# Fitting a minibinder to a carboxypeptidase regulatory-like domain

The surface this binder covers is a patch of beta strands edged by loops, mixing greasy side chains and an exposed tyrosine with polar and charged groups. It belongs to a carboxypeptidase regulatory-like domain-containing protein from Planctomycetaceae.

Target sequence: MPTRTAFSALLTLFTLILFTGCGGGDSGPSRYGVKGTVTLDGAPLAMGNIQFQPQTADINNAPTAIGYIKDGSFVIHPTVGPIAGPQQVVIRLVEMGEVPEKAPDDDSDEEPEAETIVKGIIRTNAEIKADGENELTLELTSDQIQPEEQDEE

Starting 64-residue minibinder: SFIFYMEYILKRQDNSKDTRFFRYEFRQYKKLYRKVKRTGSKRYKQLLENYESYLLYFYEEYLQ

A model of the two together, with the target as the first chain:
């Protein structure tokens, strides 16, 4: 009989998601899956995230969607994907630094954190379709990189 | 709470590149959480919920 904490934790996590969504299958706008490839100067973008921001005046009622870019690709599941329509796409480019070695007198069990270096962001546009597969090919160039702003969402 | 749950599961993860990036994303989530608590902003609260969902799917897809 499985009595593992992981099974119980997974079930609890799923239930919490449903409740924070105001009940499963509620009247929120339909969300769609999106996948794609991302290159920077012709090479696959190794690591970063991609955010879809609906181009609407009422951003407080139009959900954003976020995906992980790994090795030049990303996949966002429909459950958490963007709504249909025009989107501003924000790609955050990062590099992962080396994991620092623990000091010889460090007795903690905590693993030292690798430094994540944000290279910047790139803004572009995409259209999310309600009646088709959303597959994007994003061919980015380093001259599009801008500094990340802290004050705006 | 979500933060306690994430800290619990992260104690049991390896040090892969995916796990290290997840830790970075979780730090961004915590910064946003504090901003929501400080300001009460409806916009930041919605962004926080989106980030929560993102972290859960990141864990499911890449850290399981």
């Amino acid at each position: 009989m499985p009595t593992r904490t992981a099974f119980s934790a997974l079930l609890t996590l799923f239930t919490l998601i449903l409740f924070t969504g105001c009940g499963g299958g509620d009247s929120g706008p339909s969300r769609y899956g999106v996948k794609g490839t991302v290159t920077l100067d012709g090479a696959p973008l190794a690591m970063g995230n991609i955010q879809f921001q609906p181009q609407t005046a009422d951003i407080n009622n139009a959900p954003t969607a976020i995906g992980y870019i790994k090795d030049g690709s990303f996949v966002i599941h429909p459950t958490v994907g963007p709504i249909a329509g025009p989107q501003q796409v924000v790609i955050r480019l990062v590099e992962m630094g080396e994991v620092p070695e623990k000091a010889p007198d460090d007795d903690s069990d905590e693993e030292p954190e690798a430094e994540t270096i944000v290279k910047g962001i790139i803004r572009t546009n995409a259209e999310i379709k309600a009646d088709g597969e959303n597959e994007l090919t994003l061919e980015l160039t380093s001259d599009q990189i801008q500094p990340e702003e802290q004050d705006e969402e | 709470s979500f933060i306690f749950y994430m800290e619990y599961i992260l104690k049991r993860q390896d040090n892969s590149k995916d796990t290290r990036f997840f830790r970075y994303e979780f730090r961004q989530y915590k910064k946003l959480y504090r901003k929501v608590k400080r300001t009460g902003s409806k916009r930041y609260k919605q962004l926080l919920e989106n980030y929560e969902s993102y972290l859960l799917y990141f864990y499911e897809e890449y850290l399981q």

The binder's helix 2 lies across target M47, N49, V94, T116 and V118. Helix 3 follows target T64 through Y68 and reaches H77 and V80, and the two helices meet over target Y68.

All structures and outcomes here come from computer models, with nothing measured in the lab. Each mutant carries one or two swaps in the binder and is compared with the current lead, the best design up to that point.

## 1. Y24F and Y44L

Binder Y24, on helix 2, rests on target T116 and V118, while Y44, on helix 3, only grazes target D151 and E153. Together the swaps are predicted to improve binding, and this mutant becomes the current lead.

F24 keeps both contacts and adds target R92 and V94, whereas L44 makes no lasting contact. Dropping the hydroxyl may let the ring settle into this largely nonpolar patch, though neither swap is tested alone.

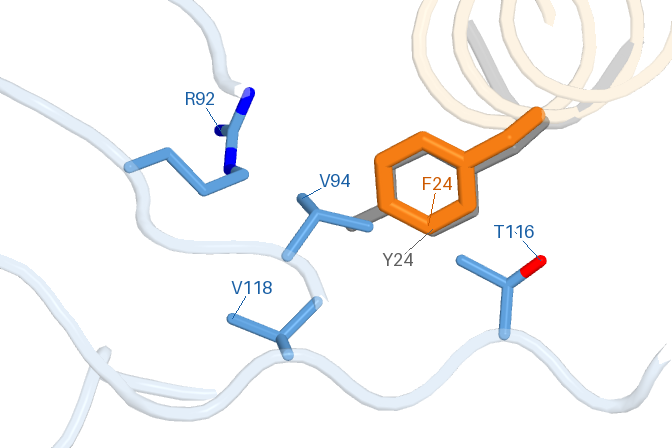
Y24F beside target R92, V94, T116 and V118, with the old side chain gray, the new one orange and target residues blue. In every panel, a dashed line is a polar contact in that particular model; a bond that most other predictions lack is treated as absent in the text.

## 2. R20K

Binder R20, on helix 2, lies against target M96. With lysine there, predicted binding is essentially unchanged, so the swap is not kept.

K20 touches M96 and also target A114. Both side chains have a long hydrocarbon stem, which probably does the packing.

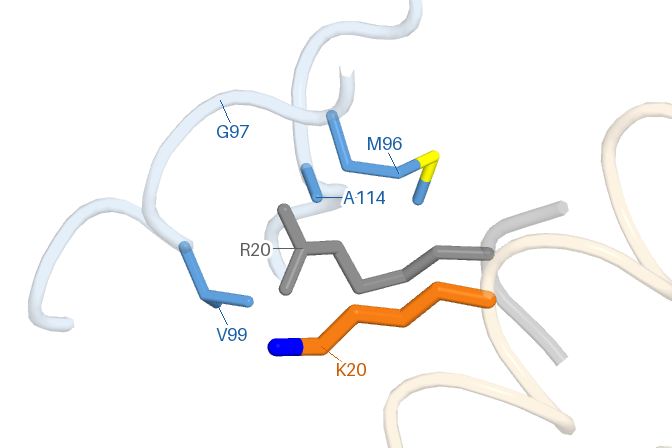
R20K with target M96, V99 and A114.

## 3. N15K and Y57F

Binder N15 sits in a loop with no stable partner, and Y57, on helix 3, leans on target H77 and V80. The predicted effect is neutral, and the lead stands.

K15 forms a salt bridge with target E111, and F57 keeps both of the tyrosine's contacts. An exposed charge pair between loops may gain little over contact with water.

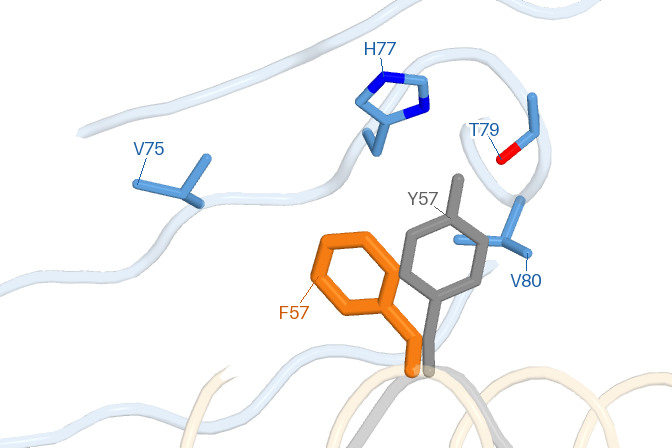
Y57F with target H77, T79 and V80.

## 4. Y51R

On helix 3, binder Y51 covers target I66. Arginine makes no clear difference to predicted binding and is left behind.

R51 still reaches I66 but brings its positive charge near target R92, which binder F24 stops touching. Binder N50 gains a hydrogen bond to target T64, so small gains and losses may cancel.

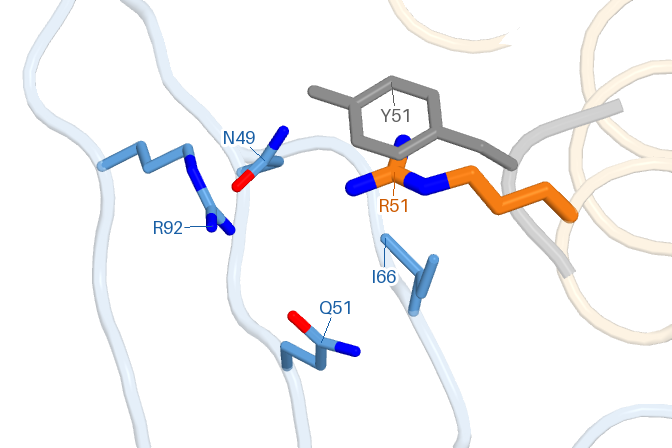
Y51R near target N49, I66 and R92.

## 5. N50D

Binder N50, on helix 3, sits against target T64 and hydrogen-bonds to its backbone. Aspartate is predicted to improve binding, and it joins F24 and L44 in the current lead.

D50 keeps those interactions and adds target P63, while binder F21 picks up target M96. A carboxylate is a strong hydrogen-bond acceptor and may hold this loop better than the similarly sized amide.

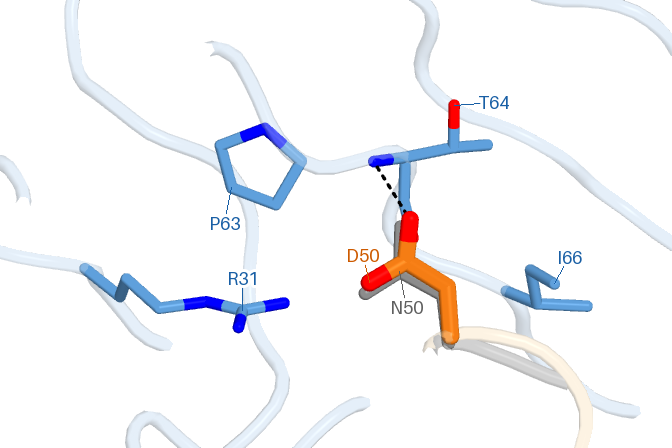
N50D with target R31, P63, T64 and I66.

## 6. K35R and F58E

Binder K35, on helix 2, brushes target D151, and F58, on helix 3, packs against target Y68. The predicted effect is strongly negative, and both swaps are dropped.

R35 gains a salt bridge with D151, and E58 still touches Y68. The likelier culprit is a charged group replacing a nonpolar ring beside that tyrosine, but the pairing prevents firm blame.

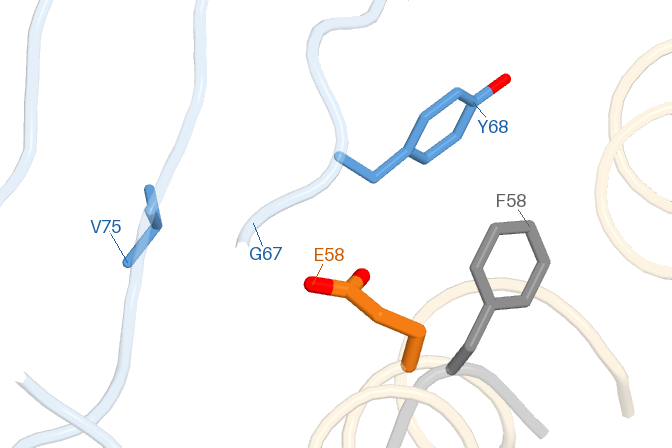
F58E with target G67, Y68 and V75.

## 7. F21I

From helix 2, binder F21 spans target M47, G48, Y68, V94 and M96. Isoleucine is predicted to impair binding, so phenylalanine stays.

I21 loses G48 and V94, and binder E25 no longer packs against target N49. Glycine has no side chain, leaving a hollow that a flat ring probably fills better than a shorter, branched residue. Being hydrophobic seems insufficient here.

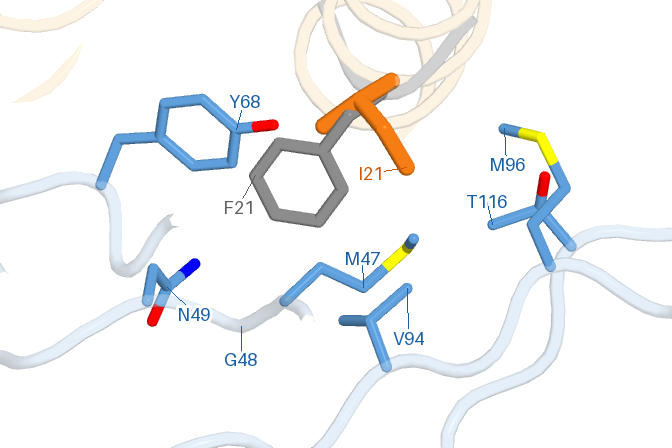
F21I among target M47, G48, Y68, V94 and M96.

## 8. E61Q

Binder E61, near the end of helix 3, has no regular contact with the target. Glutamine leaves predicted binding about level, and the lead is unchanged.

Q61 finds no partner either, which probably explains why removing the charge matters so little.

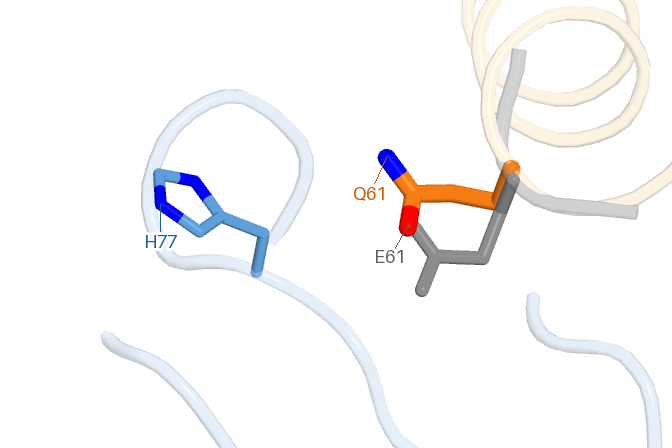
E61Q near target H77.

## 9. Q46N

Binder Q46, on helix 3, skims the target loop from I59 to P63. Shortening it to asparagine has a neutral predicted effect and is not adopted.

N46 grazes only I59. The contacts it gives up were apparently too faint to matter.

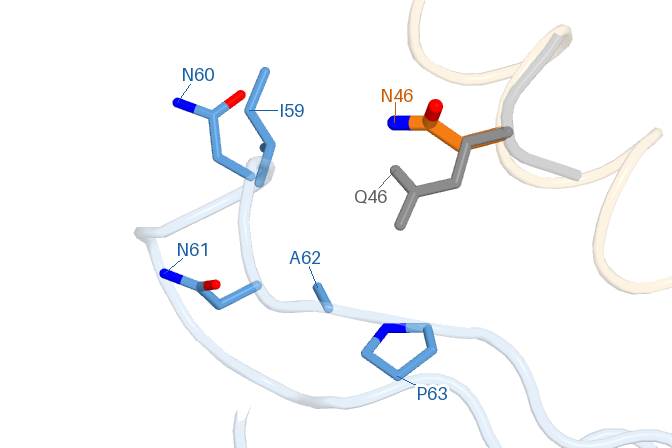
Q46N beside the target loop from I59 to P63.

## 10. F24W and E25H

Binder F24 covers target R92, V94, T116 and V118, and its neighbor E25 hydrogen-bonds to target N49. The pair is predicted to impair binding severely and is discarded.

W24 loses R92 and V94, while H25 touches N49 without the hydrogen bond. Tryptophan may be too bulky to sit where phenylalanine does, and histidine may be poorly placed for bonding. Either or both could be responsible.

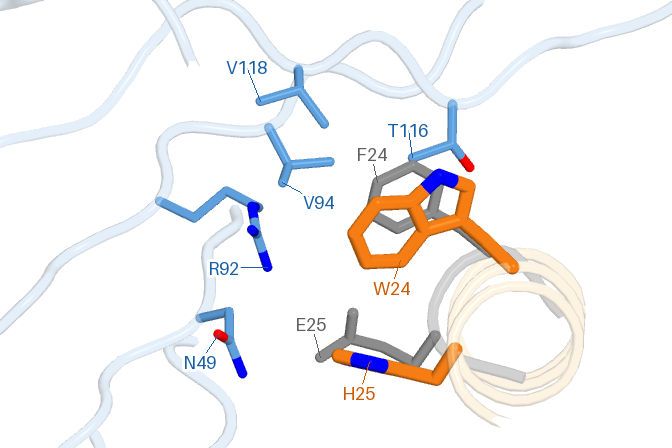
F24W and E25H with target N49, R92, V94, T116 and V118.

## 11. R38A

Binder R38, on helix 2, touches E153 at the target's C-terminus. Cutting it back to alanine barely moves predicted binding, and the lead keeps its arginine.

A38 has no persistent contact. The target's acidic tail is probably flexible and offers little anchorage.

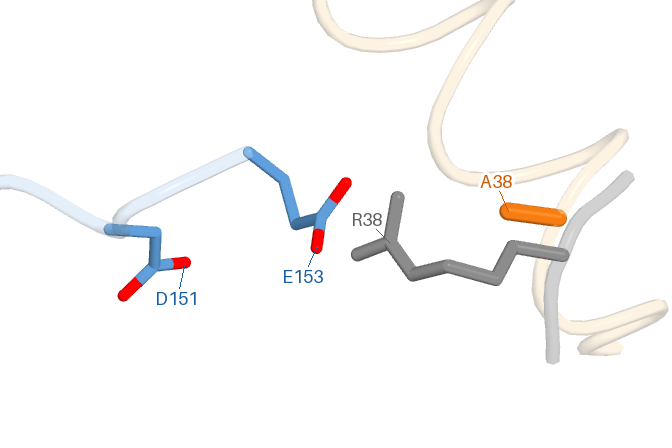
R38A with target D151 and E153.

## 12. K17R and F58H

Binder K17, on helix 2, just reaches target M47, while F58 rests on target Y68. The predicted effect is sharply negative, so neither swap goes forward.

R17 packs against M47 and forms a salt bridge with target D71, but H58 only brushes Y68 and its surroundings. Binder F21 and F24 each lose a contact too. Both mutants with a more polar residue 58 fare badly despite a new salt bridge, which points toward F58 without isolating it.

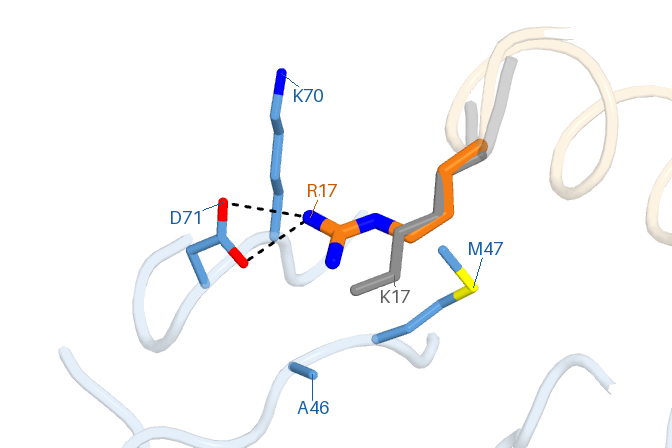
K17R with target M47, K70 and D71.

## 13. Q46R

Binder Q46, in light contact with target I59 through P63, now becomes arginine. Predicted binding holds steady, and the swap is set aside.

R46 settles against P63, but one contact at the rim seems to add little.

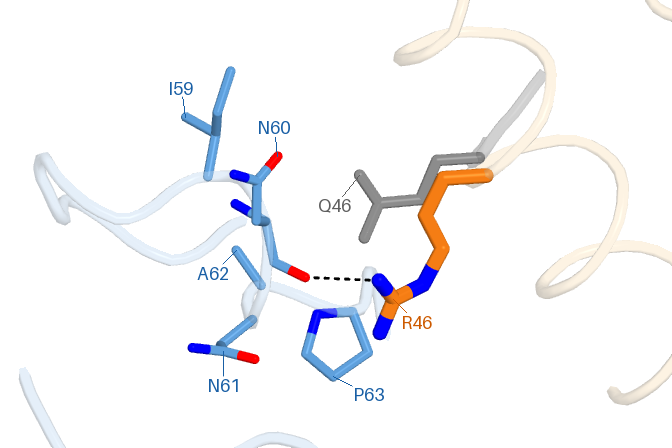
Q46R beside the target loop from I59 to P63.

## 14. E25S and Y62I

Binder E25 hydrogen-bonds to target N49, and Y62, late in helix 3, lies against target Y68. These swaps are predicted to impair binding, and the lead remains as it is.

S25 loses N49, while I62 still touches Y68. Serine is probably too short to make the hydrogen bond, which histidine also failed to keep. Losing the ring at 62 may contribute as well.

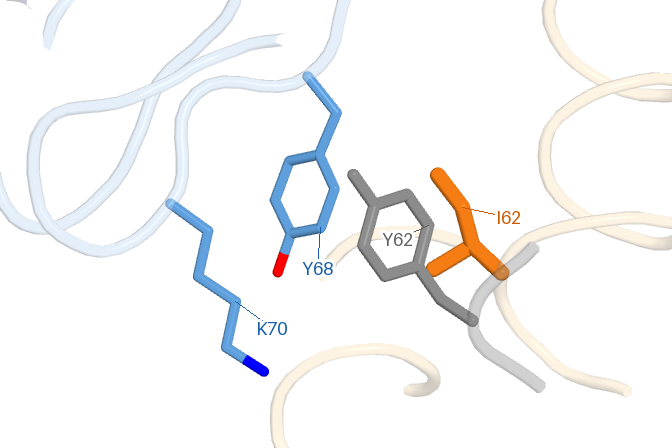
Y62I with target Y68 and K70.

## 15. F21D and Y57N

Binder F21 fills the patch around target G48, and Y57 touches target H77. Here the predicted effect is heavily negative, and neither swap is retained.

D21 keeps target M47 and hydrogen-bonds to Y68 but loses G48, V94 and M96, while N57 shifts to V80. Since isoleucine alone was already unfavorable at 21, a small charged residue in this greasy site is the main suspect.

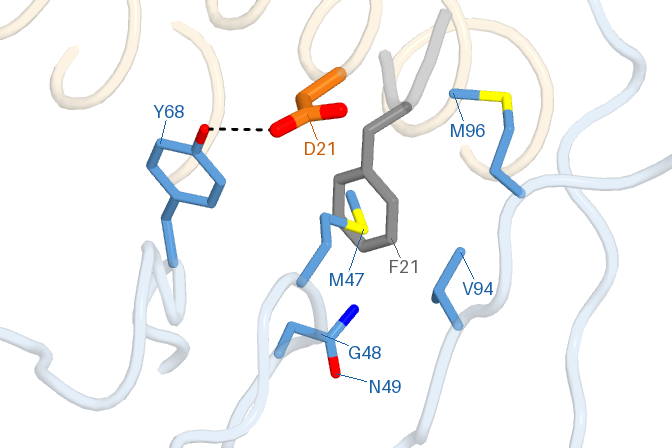
F21D among target M47, G48, Y68, V94 and M96.

## 16. R27L and Y57V

Binder R27, on helix 2, forms a salt bridge with target E113, and Y57 leans on target H77. Predicted binding comes out much the same, so the lead stays.

L27 loses the bridge, V57 moves to target V80, and binder E61 gains a hydrogen bond to H77. This edge of the interface seems able to rearrange cheaply.

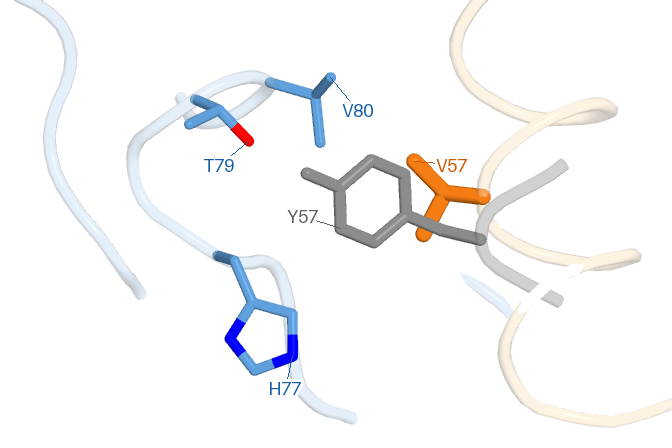
Y57V with target H77, T79 and V80.

## 17. Y57W

Binder Y57, beside target H77, grows into tryptophan. The predicted effect is negligible, and the swap is passed over.

W57 covers target H77, T79 and V80. The contacts don't explain why this wider coverage brings no benefit.

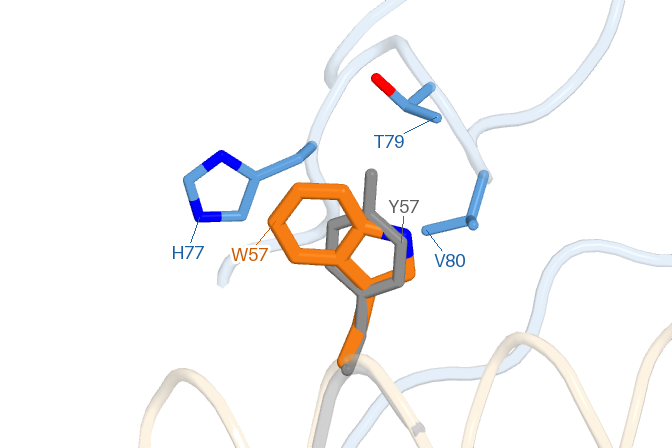
Y57W with target H77, T79 and V80.

## 18. R27S

This swap alters binder R27, the salt-bridge partner of target E113, on its own. Predicted binding is little changed, and the lead carries on.

S27 makes no sustained contact. As with leucine, the bridge appears dispensable, probably because it is exposed to water.

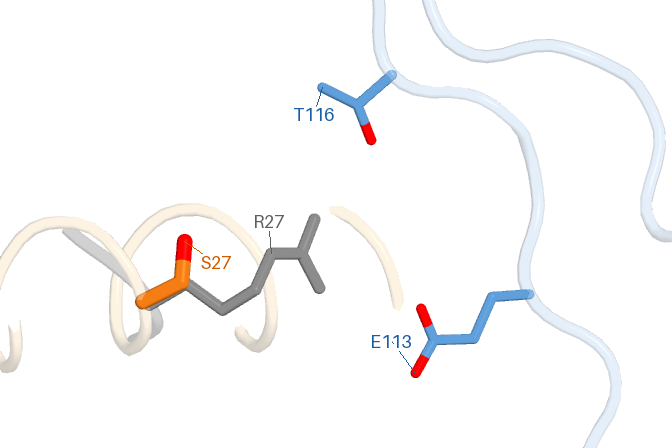
R27S with target E113 and T116.

## 19. R38Q and Q46E

Binder R38 touches target E153, and Q46 skims target I59 through P63. The predicted effect is neutral, and neither swap is kept.

Q38 lets go of the tail, and E46 only grazes I59 and N60, consistent with both positions being peripheral.

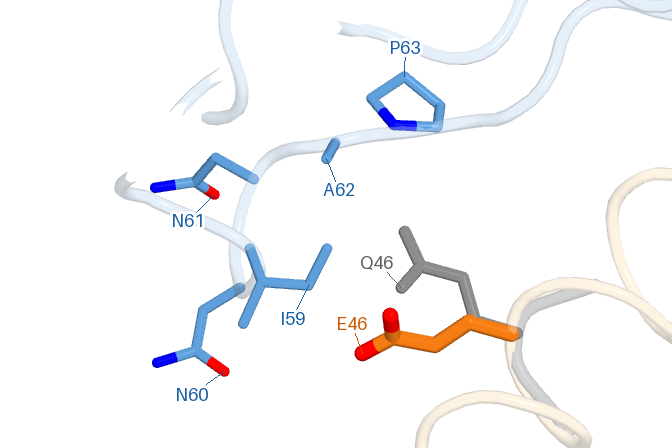
Q46E beside the target loop from I59 to P63.

## What this target wants

The best design is mutant 5, carrying Y24F, Y44L and N50D. It is predicted to bind far better than the start, and its interface is modelled with confidence.

Final sequence: SFIFYMEYILKRQDNSKDTRFFRFEFRQYKKLYRKVKRTGSKRLKQLLEDYESYLLYFYEEYLQ

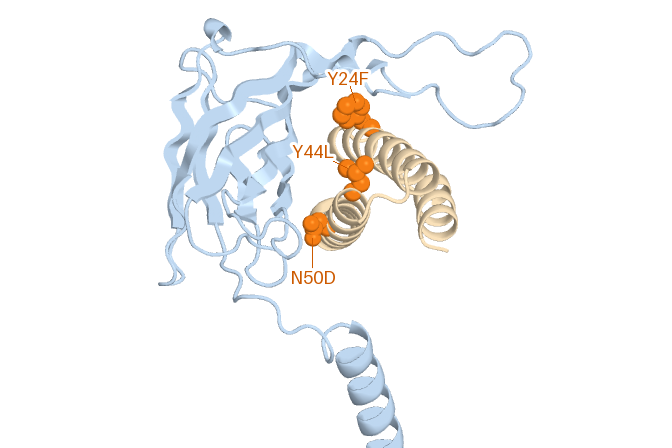
The final complex, with the target pale blue, the binder pale orange and side chains that differ from the start as orange spheres.

The predictions favor an aromatic core. Binder position 21 wants phenylalanine over target M47, G48, Y68, V94 and M96. On evidence from paired swaps, phenylalanine also suits position 24, over target V94 and V118, and position 58, against target Y68. Binder Y54 and D18 also contact that tyrosine but are never varied.

Around the core, the predictions favor aspartate at 50 for the backbone of target T64 and, more tentatively, glutamate at 25 for target N49 and tyrosine at 62. Binder positions 15, 20, 27, 38, 46, 51, 57 and 61 accept at least one alternative with little predicted change.

The models argue against smaller residues at 21 and, less directly, against polar ones at 58 or extra bulk at 24. Avoid trading core packing for salt bridges at the rim, since no mutant that adds one is predicted to improve binding.